Substitutions in a minibinder against a bacterial bleomycin resistance protein

The target was a bacterial bleomycin resistance protein, with this sequence: MKNEKHISMKSAVPILRSLDEQKAKAFYVDYLGFKIAGEHRFDAEMPLYMMLYRDGCILHVSEHAGDCQLGGAVRIETNRLKDYYEELLTRCVGKARPRIEEVSWGFMEMCLEDPFGNRIIFCEKL

The starting design was a 63-residue minibinder: MESERDEAIRLLKDFLRSMGVRGGIFWINVGDHRWEIRIRRLSDSPDLSDENLEMRVSRERRR

Predicted complex (target, then binder):
């Protein structure tokens, strides 16, 4: 019997709270460019659970009160963050521009707030 | 196509393993198509074979 002492974990999958399907899709899909891998409801009129991804980043967004609370936060490591920032600028017509800045410990950061108070912090190590 | 349907079922089973739900309506996107899969677990077994999972699969039509 070989020694199988190694426990391994994969990337965490954050669950963020949504209060509105259309607003969540507008922000995460139309603005941030995530794609929908799948959706689930227990029945046609029940709360939506949405499974999103972009590249290797996976996010879940849930309308279920029991899955998570409002005001969540995630950090997402992103290469070519300044190019992504410029991508978002093409989609923010009539809205406040996203802010991007270099922070003191050697990262470029872009912090956004979704319609529900969740914070999404895209970051790139310089 | 047949391979996209199989992929949608595979992705659904991955979601079921992670979500722990007993049933409901899933919509899984594969390529340019959205697949509606209605499921109900037939037992508490973690094995998602046909003996333990009732499933109806259809490709969603556009409105």
């Amino acid at each position: 019997m070989k020694n199988e002492k190694h426990i391994s974990m994969k990337s965490a999958v954050p669950i963020l709270r949504s209060l509105d399907e259309q607003k969540a899709k507008a922000f995460y899909v139309d603005y941030l460019g995530f794609k929908i891998a799948g959706e689930h409801r227990f029945d046609a009129e029940m709360p939506l659970y949405m499974m999103l991804y972009r590249d290797g980043c996976i996010l879940h967004v849930s309308e279920h009160a029991g899955d998570c609370q409002l005001g969540g936060a995630v950090r997402i490591e992103t290469n070519r963050l300044k190019d992504y920032y410029e991508e978002l600028l093409t989609r923010c017509v009539g809205k406040a521009r996203p802010r991007i800045e270099e922070v003191s410990w050697g990262f470029m950061e872009m912090c956004l707030e979704d319609p529900f108070g969740n914070r999404i912090i895209f970051c790139e190590k310089l | 196509m047949e391979s996209e349907r199989d992929e949608a079922i595979r992705l659904l089973k991955d979601f079921l393993r992670s979500m722990g739900v007993r049933g409901g309506i899933f919509w899984i996107n594969v390529g340019d198509h959205r697949w509606e899969i209605r499921i109900r677990r037939l037992s508490d077994s973690p094995d998602l074979s046909d003996e333990n999972l009732e499933m109806r699969v259809s490709r969603e039509r556009r409105r």

The site centered on a target strand running from Ile36 to Arg41, the loop after it, and the nearby strand residues Tyr49 and Met51. The binder laid its first strand alongside, with Gly23, Ile25, Trp27 and Asn29 hydrogen bonding to the target. Binder Phe15, Met19, Val21 and Phe26 packed against target side chains, and binder Arg34 formed a salt bridge with target Glu39. Every structure and every change in affinity described here was computed, not measured. Each candidate was made from, and compared with, the current lead, initially the starting design.

The first candidate carried D6E, in the binder's first helix, where Asp6 had no steady contact with the target. Predicted affinity was about the same, and the starting design remained the lead. Glu6 made no steady contact either, and lengthening an acidic side chain away from the interface probably changed little.

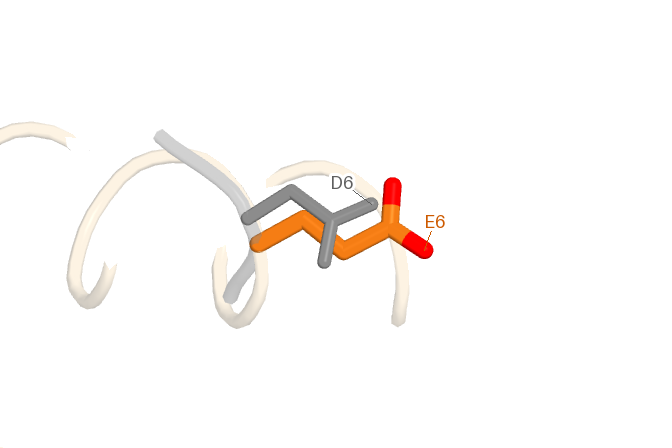
D6E, with no target residue near enough to draw; close-ups show the old side chain in gray, the new one in orange and target residues in blue. Here and below, any dashes link polar atoms that lie close in one sampled model; the discussion ignores those that don't recur across predictions.

M55E replaced a methionine in the binder's third strand that also lacked a steady target contact. Predicted affinity was far lower, and the substitution was dropped. The candidate could not be placed on the target with confidence. Interface contacts do not explain this, but Met55 may support the binder's own fold in a way that a charged glutamate cannot.

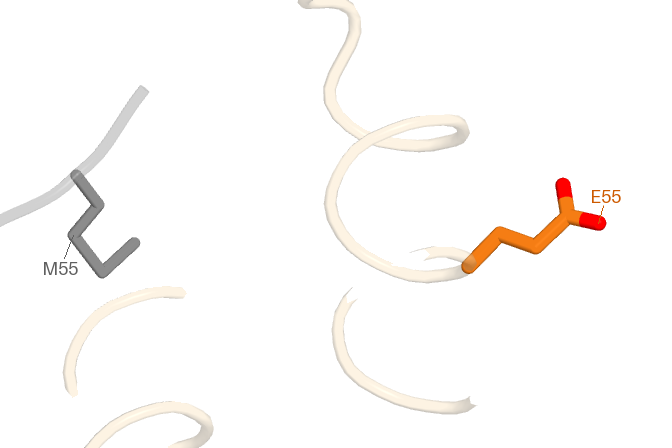
M55E laid onto the earlier design's pose, with no target residue near enough to draw.

I25F fell in the binder's first strand, where Ile25 paired its backbone with target Arg41 and packed against Asp43. This candidate had much lower predicted affinity and was discarded. No reliable binding mode emerged. Isoleucine branches close to the backbone and favors strands, whereas a bulkier phenyl ring may have fitted poorly beside the target's loop.

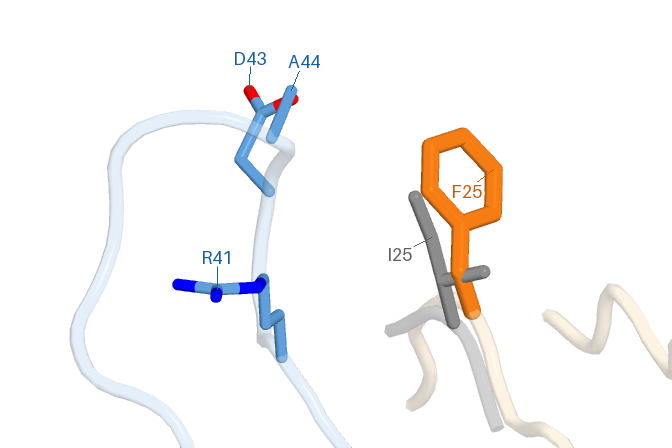
I25F with target Arg41, Asp43 and Ala44.

Next came L11M, at a leucine in the binder's first helix with no steady target contact. Predicted affinity was higher, and the candidate became the current lead. Met11 grazed target Ala37. Its longer, unbranched side chain probably reached a small nonpolar surface that leucine could not.

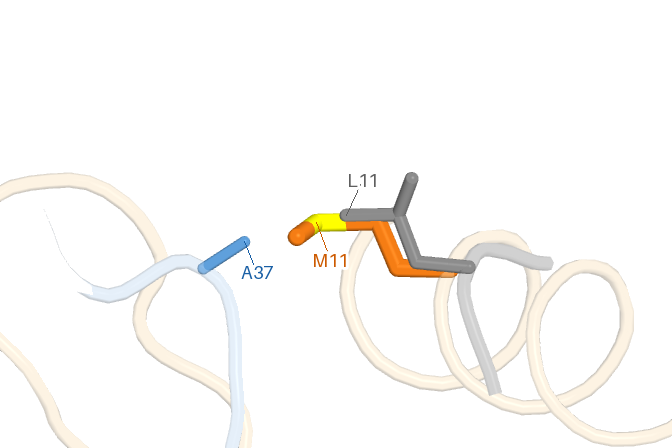
L11M with target Ala37.

M11R then exchanged that methionine, with its light touch on target Ala37, for arginine. The result was a far lower predicted affinity, so Met11 stayed. Arg11 made no steady target contact. Length alone was evidently insufficient, and a charge may be costly where the helix meets a nonpolar part of the target.

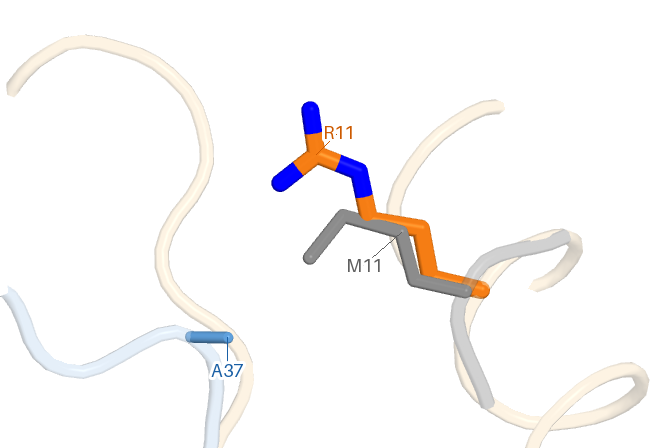
M11R with target Ala37.

I39V shortened a side chain in the binder's second strand, where Ile39 had no steady contact with the target. Predicted affinity came out higher, and the current lead now carried both L11M and I39V. Val39 also stayed clear of the target, so contacts offer no explanation. The smaller residue may have eased packing within the binder.

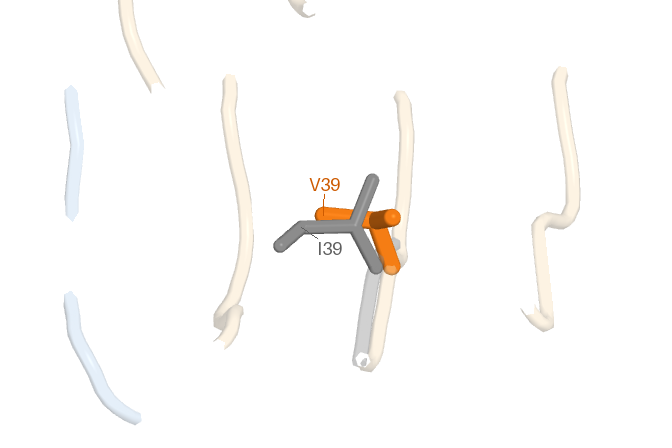
I39V, with no target residue close enough to show.

The next candidate combined F15L, V21T, W27Y and N29F. Binder Phe15 had packed on target Met51, and Val21 on His40 and Phe42. Trp27 had paired its backbone with Glu39 and lain against Glu39, His40 and Arg41, while Asn29 had hydrogen bonded to the backbones of Ile36 and Ala37. Predicted affinity was far lower, and none of the four was kept. The model found no convincing pose. Smaller or more polar packing residues and the loss of the asparagine amide could all have contributed, and their effects could not be separated.

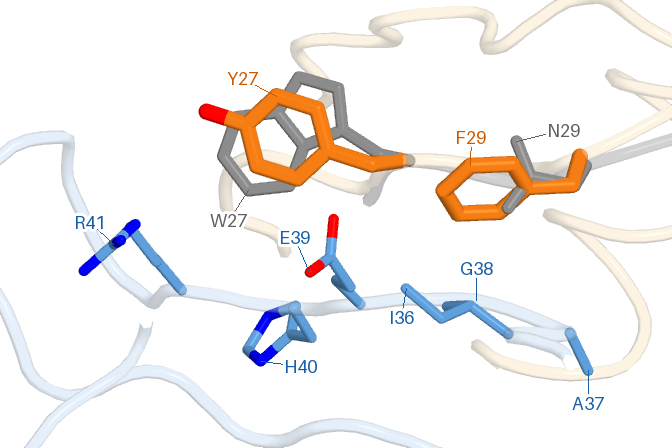
W27Y and N29F with the target stretch from Ile36 to Arg41.

F15Y, tried alone, added a hydroxyl to the binder ring that rested on target Met51. It left predicted affinity essentially unchanged and was not adopted. Tyr15 packed on Met51 just as phenylalanine had. Aromatic rings sit well against methionine, and the hydroxyl seemed to bring neither benefit nor penalty.

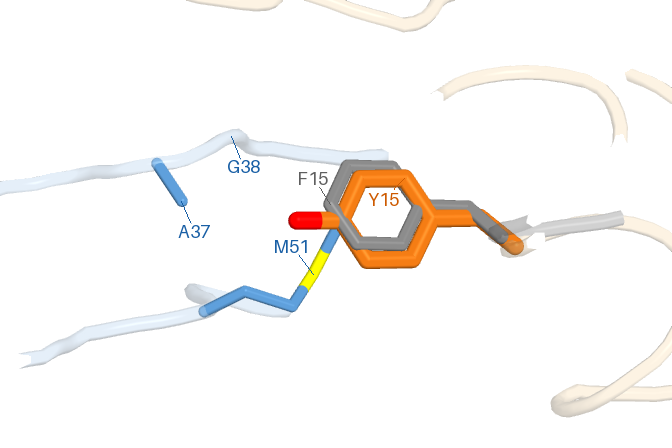
F15Y with target Ala37, Gly38 and Met51.

M11I, F15Y, M19F and N29H were introduced together. In the current lead, Met11 packed on target Ala37, Phe15 on Met51, and Met19 on His40 and Tyr49, while Asn29 bonded to the backbones of Ile36 and Ala37. Predicted affinity was lower, and the lead stood. Ile11 lost the Ala37 contact, Phe19 only brushed Tyr49 and His60, and binder Val21 came away from His40. Tyr15 still met Met51. His29 kept the backbone pairing with Ala37, packed on Ile36 and Ala37, and hydrogen bonded to Glu39 instead of Ile36. The lost packing may have outweighed these new contacts, though no single substitution could be blamed.

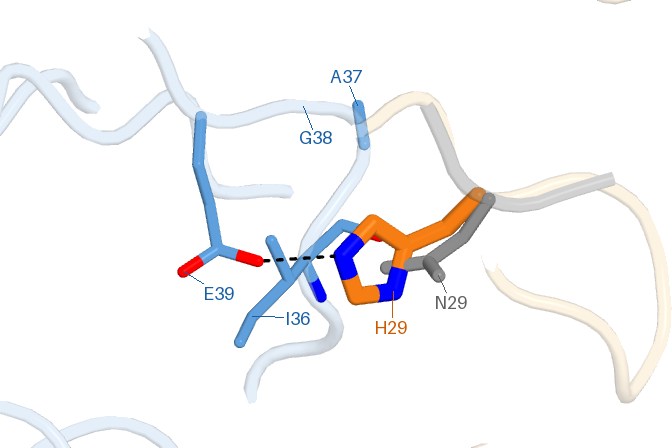
N29H with target Ile36, Ala37, Gly38 and Glu39.

R56Y altered the binder's third strand, at an arginine with no steady target contact. There was no appreciable change in predicted affinity, and Arg56 was retained. Tyr56 likewise did not engage the target. Neighboring side chains in a strand point to opposite faces, which may be why position 56 tolerated a change of character when position 55 had not.

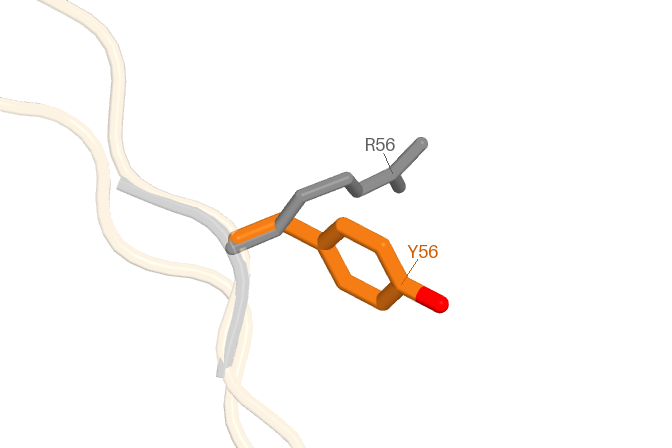
R56Y, with no target residue near enough to draw.

Another combination brought together M11Q, F15Y, M19L and S43D. Binder Met11, Phe15 and Met19 had covered target Ala37, Met51, His40 and Tyr49, whereas Ser43, in a binder loop, had no steady partner. Predicted affinity was much lower, and the set was rejected. Where this candidate would sit on the target was uncertain. A polar glutamine at position 11 was a plausible cause, given the result with arginine, but it was never tested alone.

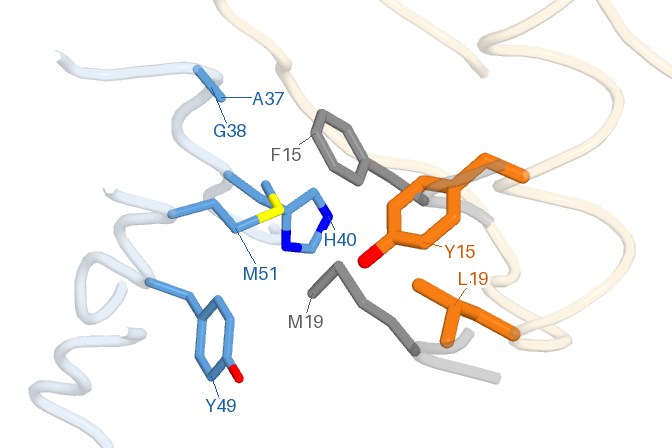
F15Y and M19L with target Ala37, Gly38, His40, Tyr49 and Met51.

V21I enlarged the binder loop residue that packed against target His40 and Phe42. Predicted affinity held roughly level, so the current lead did not change. Ile21 touched the same rings, suggesting that this spot had room for either branched, nonpolar side chain.

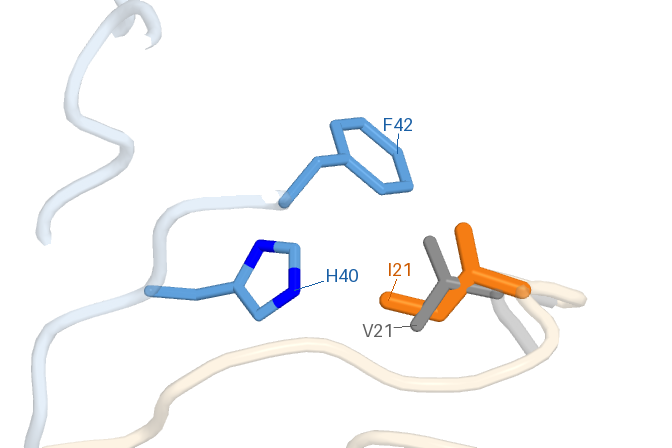
V21I with target His40 and Phe42.

E36R reversed a charge in the binder's second strand, where Glu36 made no steady target contact. Candidate and lead were similar in predicted affinity, and Glu36 stayed. Arg36 found no partner on the target either. Elsewhere, binder Arg38 gained a salt bridge with target Asp43, while Trp27 lost its packing on His40. These shifts may have offset each other.

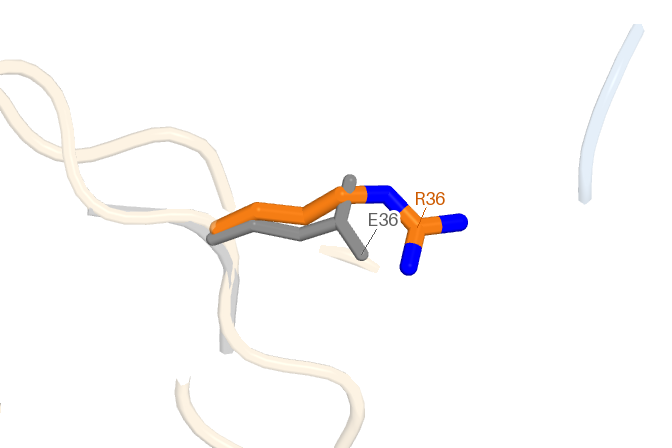
E36R, with no target residue close enough to show.

W27L replaced the binder tryptophan that paired its backbone with target Glu39 and spread across Glu39, His40 and Arg41. Predicted affinity was lower with leucine, which was not kept. Leu27 preserved the backbone pairing and the packing on Glu39 but reached neither His40 nor Arg41. The broad indole ring probably covered the neighboring strand in a way that a smaller side chain could not.

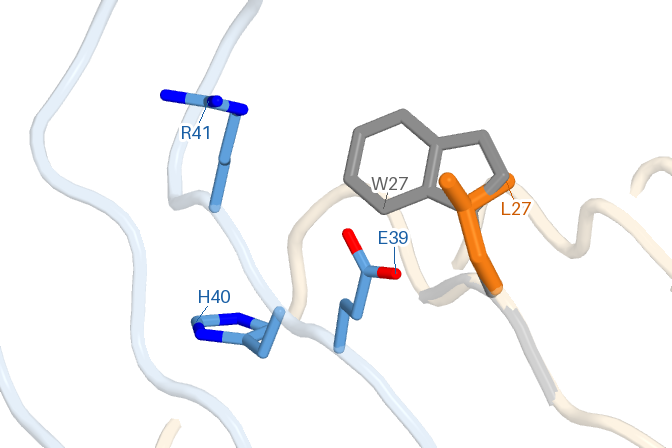
W27L with target Glu39, His40 and Arg41.

L12M, F15Y, M19L and V21I made up the following candidate. Binder Leu12 had no steady target contact, Phe15 packed on Met51, Met19 on His40 and Tyr49, and Val21 on His40 and Phe42. Predicted affinity was higher, and all four passed into the current lead. Met12 stayed off the target, Tyr15 and Ile21 kept their predecessors' partners, and Leu19 held Tyr49 but no longer touched His40. The contacts do not account for the gain. F15Y and V21I had each been neutral alone, so L12M, M19L or a better collective fit may have been responsible. F15Y and M19L had also accompanied M11Q and S43D, which points toward that latter pair as the source of the earlier loss.

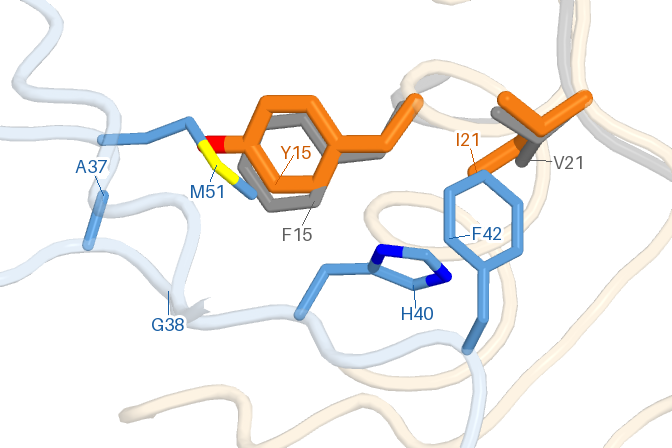
V21I and F15Y with target Ala37, Gly38, His40, Phe42 and Met51.

Y15R put arginine in place of the binder tyrosine resting on target Met51. It gave lower predicted affinity, and Tyr15 remained. Arg15 still packed on Met51, so the contact itself survived. A flexible, charged side chain was probably a poorer match for methionine than either aromatic ring had been.

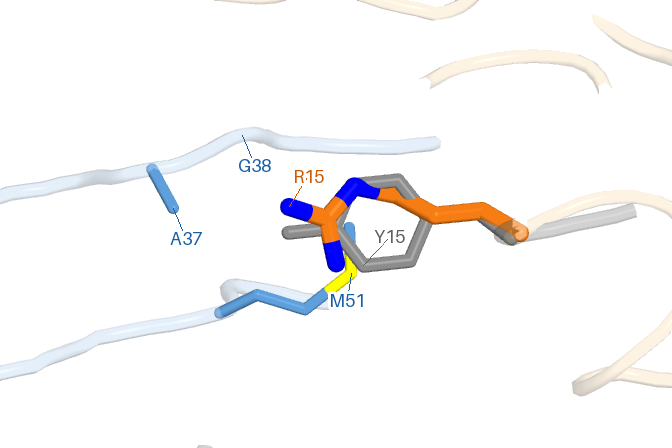
Y15R with target Ala37, Gly38 and Met51.

G24E added a side chain to the binder's first strand, where Gly24 lightly touched target His40, Arg41 and Phe42. Predicted affinity was far lower, and the glycine was kept. No pose could be assigned with confidence. Glutamate may have crowded this close approach to the target, or disfavored a backbone shape that glycine adopts easily.

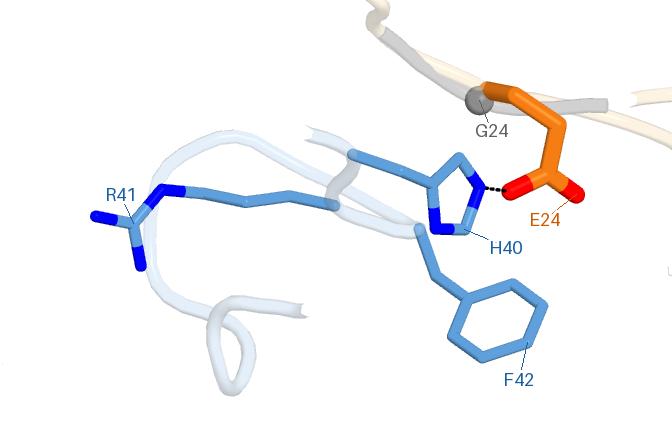
G24E with target His40, Arg41 and Phe42.

The best design overall carried L11M, L12M, F15Y, M19L, V21I and I39V. Its predicted affinity was far higher than that of the starting design, and its interface was modelled with confidence. Its sequence was: MESERDEAIRMMKDYLRSLGIRGGIFWINVGDHRWEIRVRRLSDSPDLSDENLEMRVSRERRR

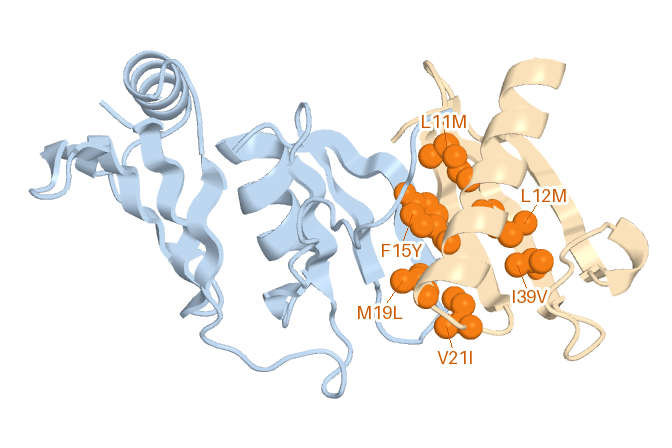
The whole final complex, with the target in pale blue, the binder in pale orange and the side chains that differ from the start as orange spheres.

For this target, the predictions favor a binder strand paired along the Ile36 to Arg41 stretch, with hydrogen bonds from binder positions 23, 25, 27 and 29. That strand did best with glycine at 24, isoleucine at 25 and a broad tryptophan at 27. Asn29, Phe26 against target His40, and the salt bridge from Arg34 to target Glu39 persisted in the best design, although none was tested alone.

Beside the strand, the predictions favor largely nonpolar packing: methionine at binder position 11 near target Ala37, phenylalanine or tyrosine at 15 on Met51, and valine or isoleucine at 21 against His40 and Phe42. Leucine at 19, on Tyr49, and methionine at 12 were favored only as part of a group. Away from the interface, valine at 39 and methionine at 55 were preferred, perhaps for the sake of the binder's fold. The changes to avoid, by these predictions, are arginine at 11 or 15, glutamate at 24 or 55, a bulky ring at 25 and a smaller side chain such as leucine at 27.